The target was a DUF192 domain-containing protein from Bacillales.

Target sequence: MNSLIRTIPYSIELADSFFKRLRGLMFRKVELKEEGLWIIPCNSIHMCFMNFSIDAVFLSKEGRIVRMVEDLKPWRFVKPIKNAYSVIELPSGTIKRHDLKIGEIIKI

Starting nanobody (VHH), numbered sequentially along the chain: EVQLVESGGGLVKPGGSLRLSCAASGFTFSSYYMAWFRQAPGKEREFVSAISTSGNTGYADSVKGRFTISRDNAKNSLYLQMNSLRAEDTAVYYCAAARYLNRYGPPEDNFEYWGQGTLVTVSS

In silico complex, binder last:
């Protein structure tokens, strides 16, 4: 397992209440630019009514990357992931640009 | 009592068309997200199409360009026009309604009301 701690130099908004988790980035027209949305708790997302692709990074309770989905397109969905506790939604291409890997710990 | 009643299913040859309808009652139709799901025998229920309260639409890749979702708020009705039908479109089609769409969980978990379904069979 990778123990490397990663910090992504983006502005990450936390969505940790019922109202904040509603909609998320749905209906938003402007793509994410060096910003993201951290949804907690969450082990599955859908892209209904999204207008752009994102990178999705699923984390354990300890903040460890357990699944990554690159360029997740509108109207797709990620089935529940057993060990995931949260997800960070990031600009498409972020996973590649920062060479993120399963097992690394994301520090927000 | 909330009811969603689908109609318009049937047997159709490949390349053919069908129009499904869903009549809604017991809730404020115009305030709900509406969707079509389908379930083929032995398979999990899958998303087909959705329409927002303001008329924004979206489609699963497998039906994009062939299916058109629409709603008529005056008639409390949801529609699915299905063109260029293929054998893999054979399924029971369900109408579903949600007041809110959360970003978490499978999309079907957001839908609180469901119809009983209408069978579409695409066969030679």
């Amino acid at each position: 397992m990778n123990s490397l701690i990663r910090t992504i130099p983006y502005s990450i908004e936390l969505a940790d209440s019922f109202f904040k988790r509603l909609r998320g980035l749905m209906f938003r027209k402007v793509e994410l630019k060096e910003e993201g949305l951290w949804i907690i708790p969450c082990n599955s997302i859908h892209m209904c009514f999204m207008n752009f692709s994102i990178d999705a990074v699923f984390l354990s309770k300890e903040g460890r990357i357990v699944r990554m989905v690159e360029d997740l397109k509108p109207w797709r969905f990620v089935k529940p992931i057993k060990n995931a506790y949260s997800v960070i939604e990031l600009p498409s291409g972020t996973i590649k640009r920062h060479d993120l890997k399963i097992g690394e710990i994301i520090k927000i | 009592e909330v009811q969603l009643v689908e109609s318009g299913g049937g047997l159709v040859k490949p390349g053919g068309s069908l129009r499904l309808s869903c009549a809604a009652s017991g809730f404020t139709f115009s305030s709900y997200y509406m969707a079509w799901f389908r379930q083929a025998p032995g398979k999990e229920r899958e998303f087909v199409s959705a329409i927002s309260t303001s008329g924004n639409t979206g489609y699963a890749d497998s039906v994009k360009g062939r299916f058109t979702i629409s709603r008529d708020n005056a008639k409390n009705s949801l529609y699915l026009q299905m063109n260029s039908l293929r054998a893999e479109d054979t399924a029971v089609y369900y109408c579903a309604a949600a007041r809110y769409l959360n970003r978490y969980g499978p999309p079907e978990d957001n839908f609180e009301y469901w119809g009983q379904g209408t069978l579409v069979t695409v066969s030679s």

Every structure and every effect on binding described here came from computation, not from experiment.

The first variant carried Arg103Phe in the binder's CDR3 loop. Arg103 had formed a salt bridge with target Glu89, lain against Arg23, Met26 and His46, and hydrogen-bonded to the backbone of Arg21 and His46. The variant was predicted to bind more weakly, so the starting design remained the running best. No reliable binding pose emerged, although the lost positive charge was a plausible cause.

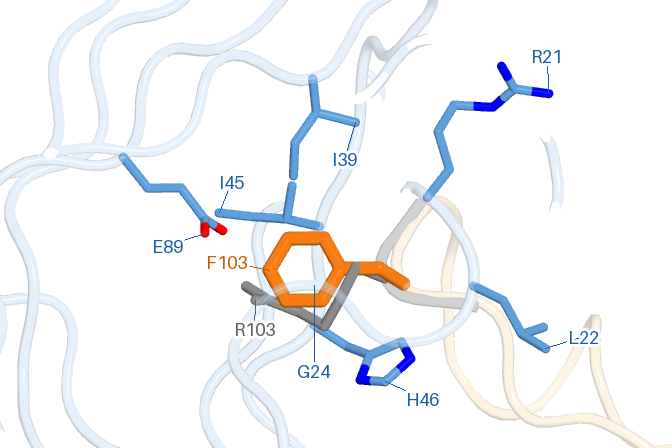
Binder edit Arg103Phe, with the old side chain in gray, the new one in orange, and target residues including Arg21, His46 and Glu89 in blue. The close-ups each come from a single predicted structure, whose polar contacts are dashed; the description keeps to bonds found in a majority of the models.

Arg103Trp replaced the same arginine, the partner of target Glu89, with a larger aromatic side chain. This edit was predicted to be strongly deleterious. Again the binder could not be placed with confidence. Tryptophan may have added a problem of bulk to the loss of charge.

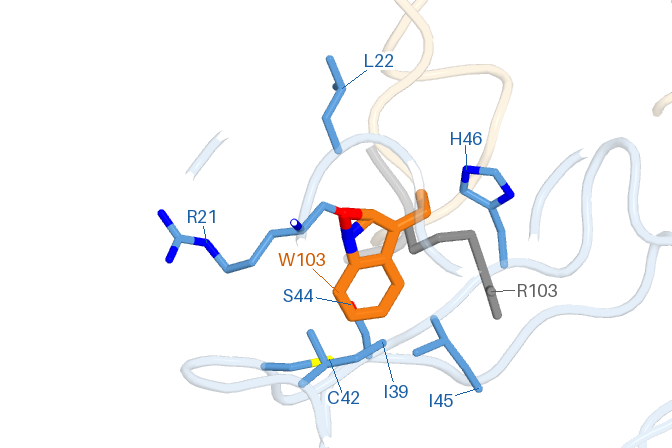
Binder edit Arg103Trp with target Arg21, Ile39, Ile45 and His46.

Further along CDR3, Pro106Met changed a proline that rested on target Pro80. The variant was predicted to bind more tightly and became the running best. Methionine kept that contact and also reached target Phe77 and Lys79, while binder Pro107 gained a contact with target Cys48. The long, flexible side chain probably covered nonpolar surface beyond the reach of the compact proline ring.

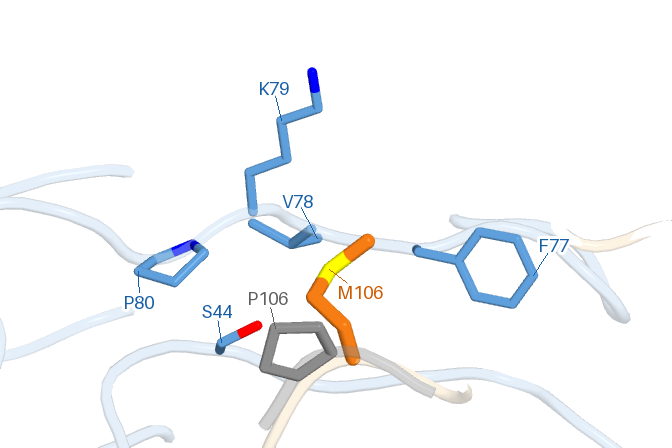
Binder edit Pro106Met beside target Phe77, Lys79 and Pro80.

Asn102Ser shortened a CDR3 residue whose backbone hydrogen-bonded to target His46. The edit was predicted to be neutral and was not kept. Serine made the same bond, which needed no particular side chain and may explain the tolerance. Elsewhere, a salt bridge between binder Glu44 and target Lys79 disappeared at no evident net cost.

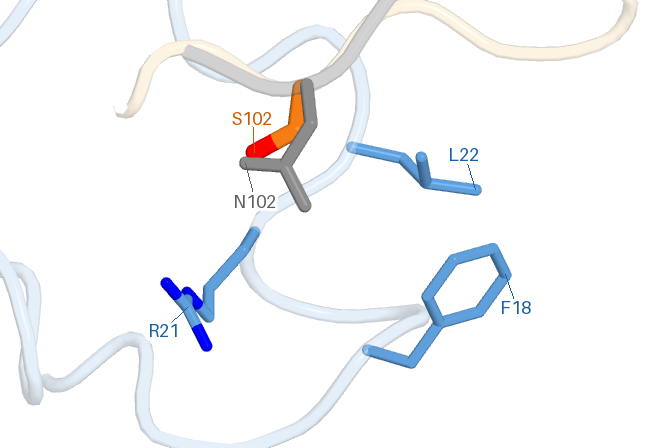
Binder edit Asn102Ser near target Phe18, Arg21 and Leu22.

Arg103Phe was then tried with Met106 in place. Here the arginine touched target Arg23, Met26 and Met50, bonded to the His46 backbone and paired with Glu89. Weaker binding was again predicted. Phenylalanine kept the backbone-to-backbone bond with His46 and met a broad target patch including Met26, Leu37, Ile39 and Ile45. That nonpolar packing apparently could not make up for the salt bridge and the side-chain hydrogen bond.

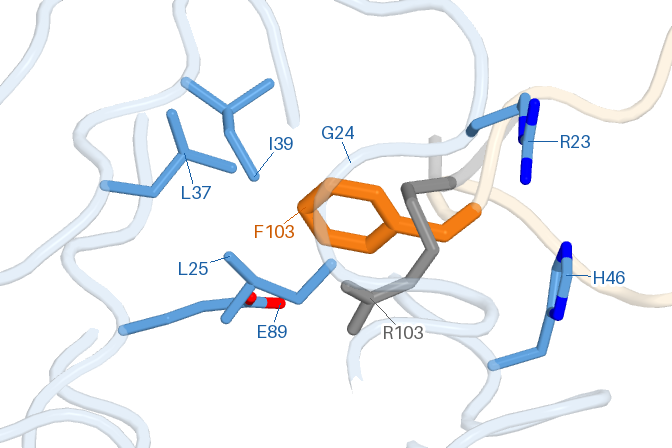
Binder edit Arg103Phe among target Arg23, Leu37, Ile39, His46 and Glu89.

Leu101Phe enlarged a CDR3 residue that sat against target Met26 and Phe49 and shared a backbone hydrogen bond with Arg23. It was predicted to be beneficial and joined Met106 in the running best. Phenylalanine lost the backbone bond but touched target His46 and Cys48 as well as Met26 and Phe49. Binder Asn110 also gained a hydrogen bond to target His46, while binder Arg103 left target Arg23. The broad ring likely filled this aromatic and sulfur-rich patch more fully than leucine had.

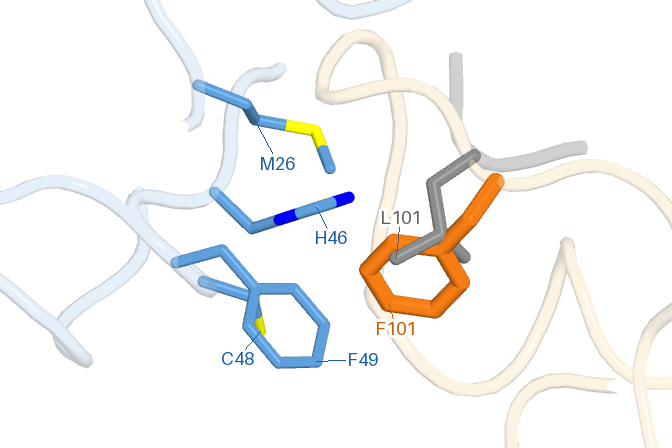
Binder edit Leu101Phe with target Met26, His46, Cys48 and Phe49.

In CDR2, Tyr59Ile replaced a tyrosine that only grazed target Trp75. The variant was predicted to bind more weakly. Isoleucine was just as peripheral, and the bond from binder Asn110 to target His46 was lost. The contacts at position 59 itself did not explain the result.

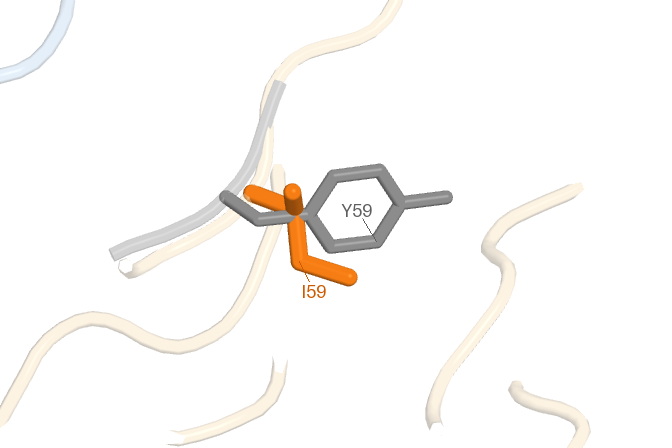
Binder edit Tyr59Ile, with no target residue close enough to be drawn.

Met106Ser put a small polar residue where methionine had spanned target Phe77, Lys79 and Pro80. The prediction was for weaker binding. Serine left that patch and merely brushed target Ser44 and His46. Binder Gly105 gained a backbone hydrogen bond to target Ser44, but this seemed too little to offset the lost packing.

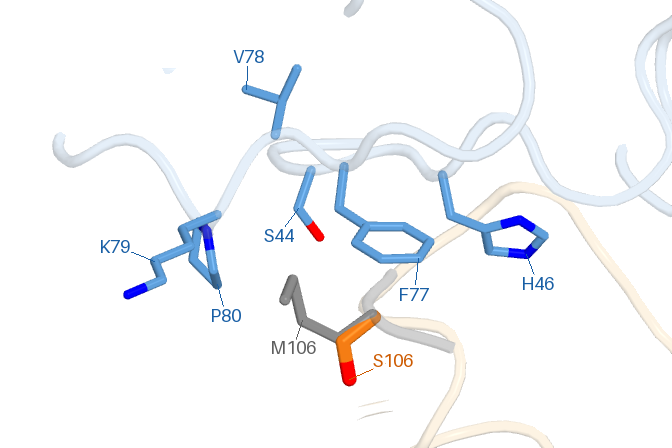
Binder edit Met106Ser with target Ser44, His46, Phe77, Lys79 and Pro80.

In CDR1, Tyr33Met exchanged a ring that leaned on target Phe49 for a flexible chain. This variant was predicted to bind much more weakly. Methionine touched both Phe27 and Phe49 on the target, though binder Asn110 lost its bond to target His46. The contacts alone did not account for so large a drop, but a flat, rigid ring may have suited these phenylalanines better.

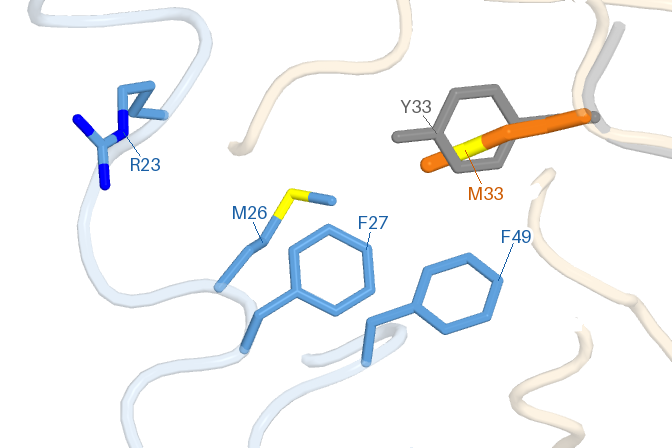
Binder edit Tyr33Met near target Met26, Phe27 and Phe49.

Met106Pro restored the original proline in place of the methionine lying across target Phe77, Lys79 and Pro80. The reversion was predicted to be deleterious. Only Pro80 remained in contact, and the bond between binder Asn110 and target His46 was absent. Together with the serine result, this suggested that position 106 benefited from reach across the whole patch.

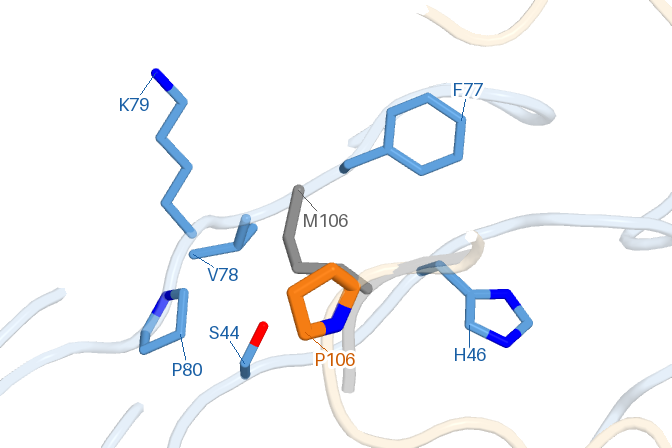
Binder edit Met106Pro beside target Phe77, Lys79 and Pro80.

Asn102Leu placed a nonpolar side chain at a position that touched target Leu22 and bonded through its backbone to His46. The variant was predicted to bind more weakly. Leucine preserved both interactions and added target Phe18, and binder Arg103 regained target Arg23, so the contacts offered no clear explanation. Since serine had been tolerated, the position may have preferred a small or polar residue.

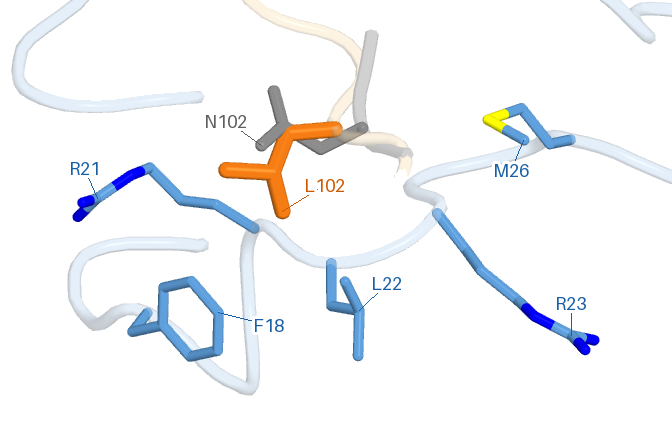
Binder edit Asn102Leu with target Phe18, Leu22 and Arg23.

Phe101Ser removed the ring nestled among target Met26, His46, Cys48 and Phe49. Far weaker binding was predicted. The modelled complex was too uncertain for new contacts to be read. The order at this position, phenylalanine over leucine over serine, was consistent with a need for a large hydrophobic anchor.

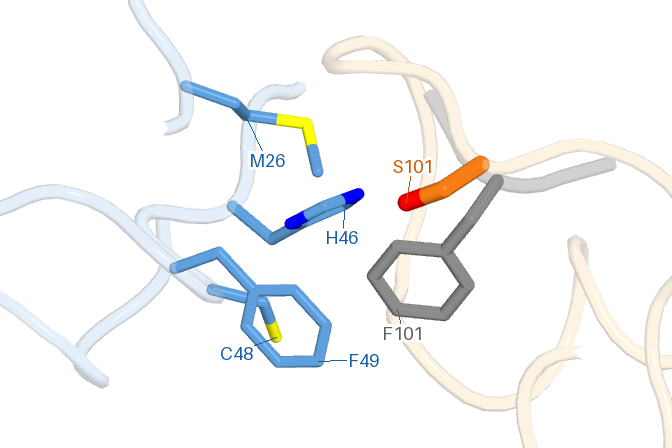
Binder edit Phe101Ser with target Met26, His46, Cys48 and Phe49.

Gly58Leu added a side chain to a CDR2 glycine at the very edge of target Trp75. The edit was predicted to be strongly deleterious, and it yielded no trustworthy pose. There may have been no room for leucine, or the loop may have needed a backbone shape that glycine adopts more easily.

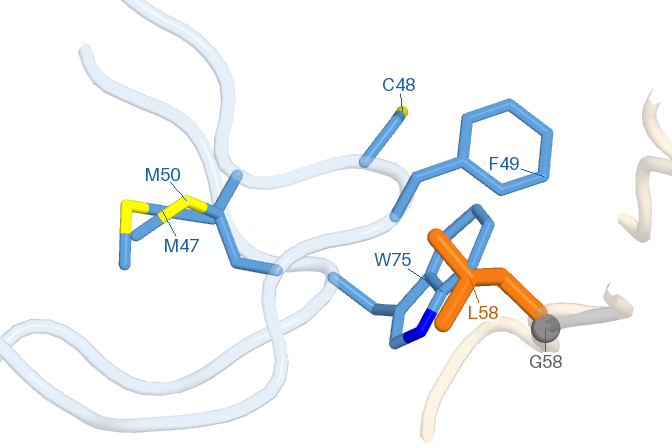
Binder edit Gly58Leu, laid onto the earlier design's pose, with target Met47, Phe49, Met50 and Trp75.

Also in CDR2, Asn56Leu altered a residue lying against target Phe27 and Phe49. This variant was predicted to bind more weakly. Leucine met the same rings, while binder Asn110 lost its bond to target His46. The local contacts left the cause unclear, but aromatic neighbors were evidently no guarantee that a more hydrophobic residue would help.

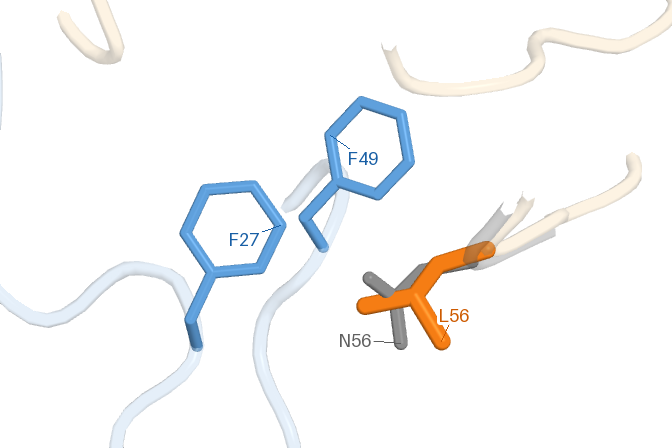
Binder edit Asn56Leu beside target Phe27 and Phe49.

Arg103His substituted a shorter polar side chain for the arginine that touched target Met26, His46 and Met50 and paired with Glu89. It was predicted to be deleterious. Histidine hydrogen-bonded with target Leu22, His46 and Glu89, but made no salt bridge and did not reach Met50. Target His46 also gained a backbone bond with binder Gly105 and lost its bond with binder Asn110. Histidine is mostly uncharged at neutral pH, so every replacement tried here pointed to the value of a long, positive side chain.

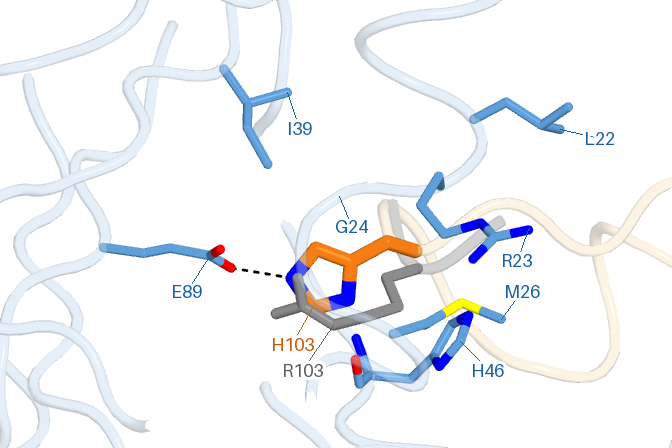
Binder edit Arg103His among target Leu22, Met26, His46 and Glu89.

Tyr104Trp enlarged the neighboring CDR3 ring, which contacted target Arg21, Ile39, Cys42 and Ile45. Binding was predicted to weaken. Tryptophan kept Arg21 and Cys42 but traded the isoleucines for target Phe18, and binder Phe101 gained a backbone bond with target Arg23. The larger ring probably could not settle against the isoleucines as tyrosine had.

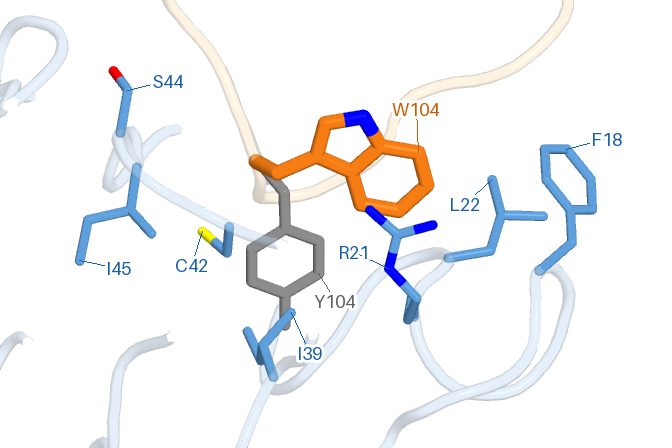
Binder edit Tyr104Trp with target Phe18, Arg21, Ile39, Cys42 and Ile45.

Gly105Met gave a side chain to a CDR3 glycine that shared a backbone hydrogen bond with target Ser44. The variant was predicted to bind more tightly and became the running best, with Phe101 and Met106 retained. Methionine lost that bond and only skimmed target Ser44, Ile45 and His46. The benefit may instead have come from a shift in the loop, since binder Arg103 gained a backbone bond with target Leu22 and contact with Arg23, and binder Tyr104 reached target Leu22. Meanwhile binder Pro107 left target Cys48, and binder Asn110 lost its bond to target His46. That bond was thus a doubtful explanation for the earlier setbacks in which it had vanished.

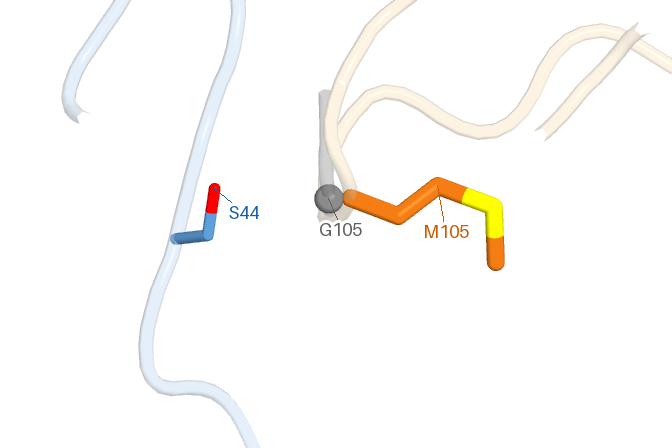
Binder edit Gly105Met beside target Ser44.

Pro107Tyr replaced a CDR3 proline that rested against target His46. The edit was predicted to be deleterious. Tyrosine touched target Cys48 and Phe77 as well as His46, so lost contact was not the evident cause. Proline restricts the backbone and may have helped hold the loop in shape.

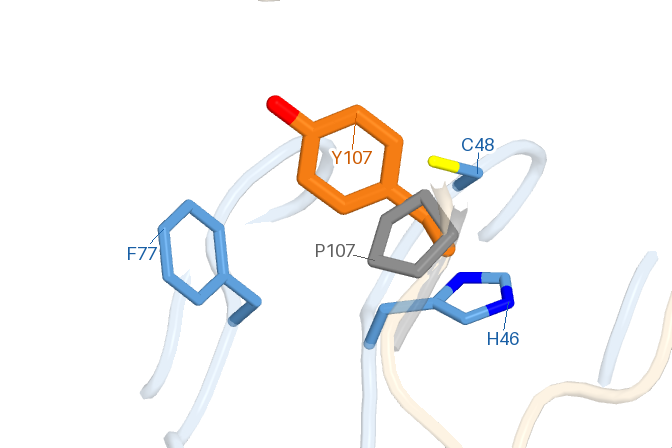
Binder edit Pro107Tyr with target His46, Cys48 and Phe77.

Tyr33Phe removed only the hydroxyl from the CDR1 tyrosine, which now lay against target Phe27 and Phe49. Predicted binding was essentially unchanged, and the running best kept its tyrosine. Phenylalanine made the same contacts. Set beside the large penalty for methionine, this suggested that the ring mattered and the hydroxyl contributed little.

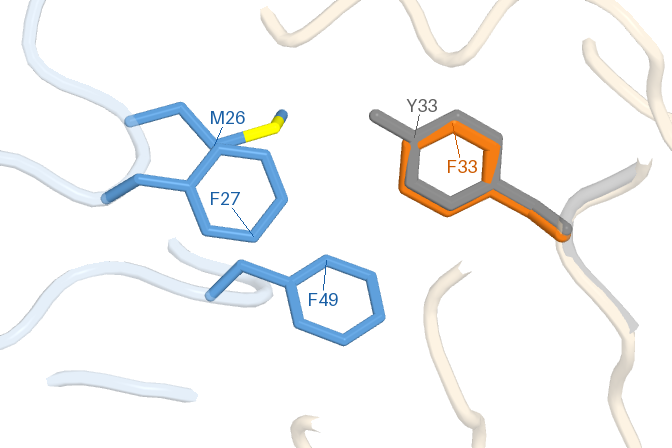
Binder edit Tyr33Phe near target Met26, Phe27 and Phe49.

The best design overall combined Leu101Phe, Gly105Met and Pro106Met, all in CDR3. It was predicted to bind much more tightly than the starting design, although confidence in its modelled interface was only moderate.

Final sequence: EVQLVESGGGLVKPGGSLRLSCAASGFTFSSYYMAWFRQAPGKEREFVSAISTSGNTGYADSVKGRFTISRDNAKNSLYLQMNSLRAEDTAVYYCAAARYFNRYMMPEDNFEYWGQGTLVTVSS

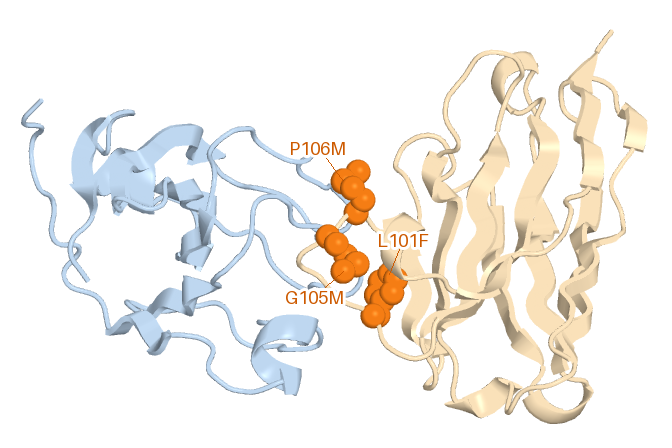
The whole final complex, with the target in pale blue, the binder in pale orange, and the side chains that differ from the start as orange spheres.

Against this target, the predictions favored a binder whose CDR3 combined hydrophobic packing with a well-placed charge. They favored phenylalanine at position 101, against target Met26, His46, Cys48 and Phe49, and arginine at 103, paired with target Glu89. Tyrosine suited position 104, beside target Ile39 and Ile45, and a long nonpolar side chain suited 106, across target Phe77, Lys79 and Pro80. Methionine at 105 and proline at 107 were also preferred, perhaps for their effects on loop shape, while 102 accepted asparagine or serine. Outside CDR3, the predictions favored an aromatic ring at 33, facing target Phe27 and Phe49, along with the original Asn56, Gly58 and Tyr59. The framework contacts of binder Phe47 with target Trp75 and binder Asp61 with target Arg76 were present at both start and finish but were never tested.

The changes most strongly disfavored were serine at 101, tryptophan at 103, methionine at 33 and leucine at 58. The predictions also argued against giving up the charge at 103, shortening 106, or adding hydrophobic bulk indiscriminately: leucine at 56 or 102, tryptophan at 104 and tyrosine at 107 all weakened predicted binding, even where the new side chain touched more of the target.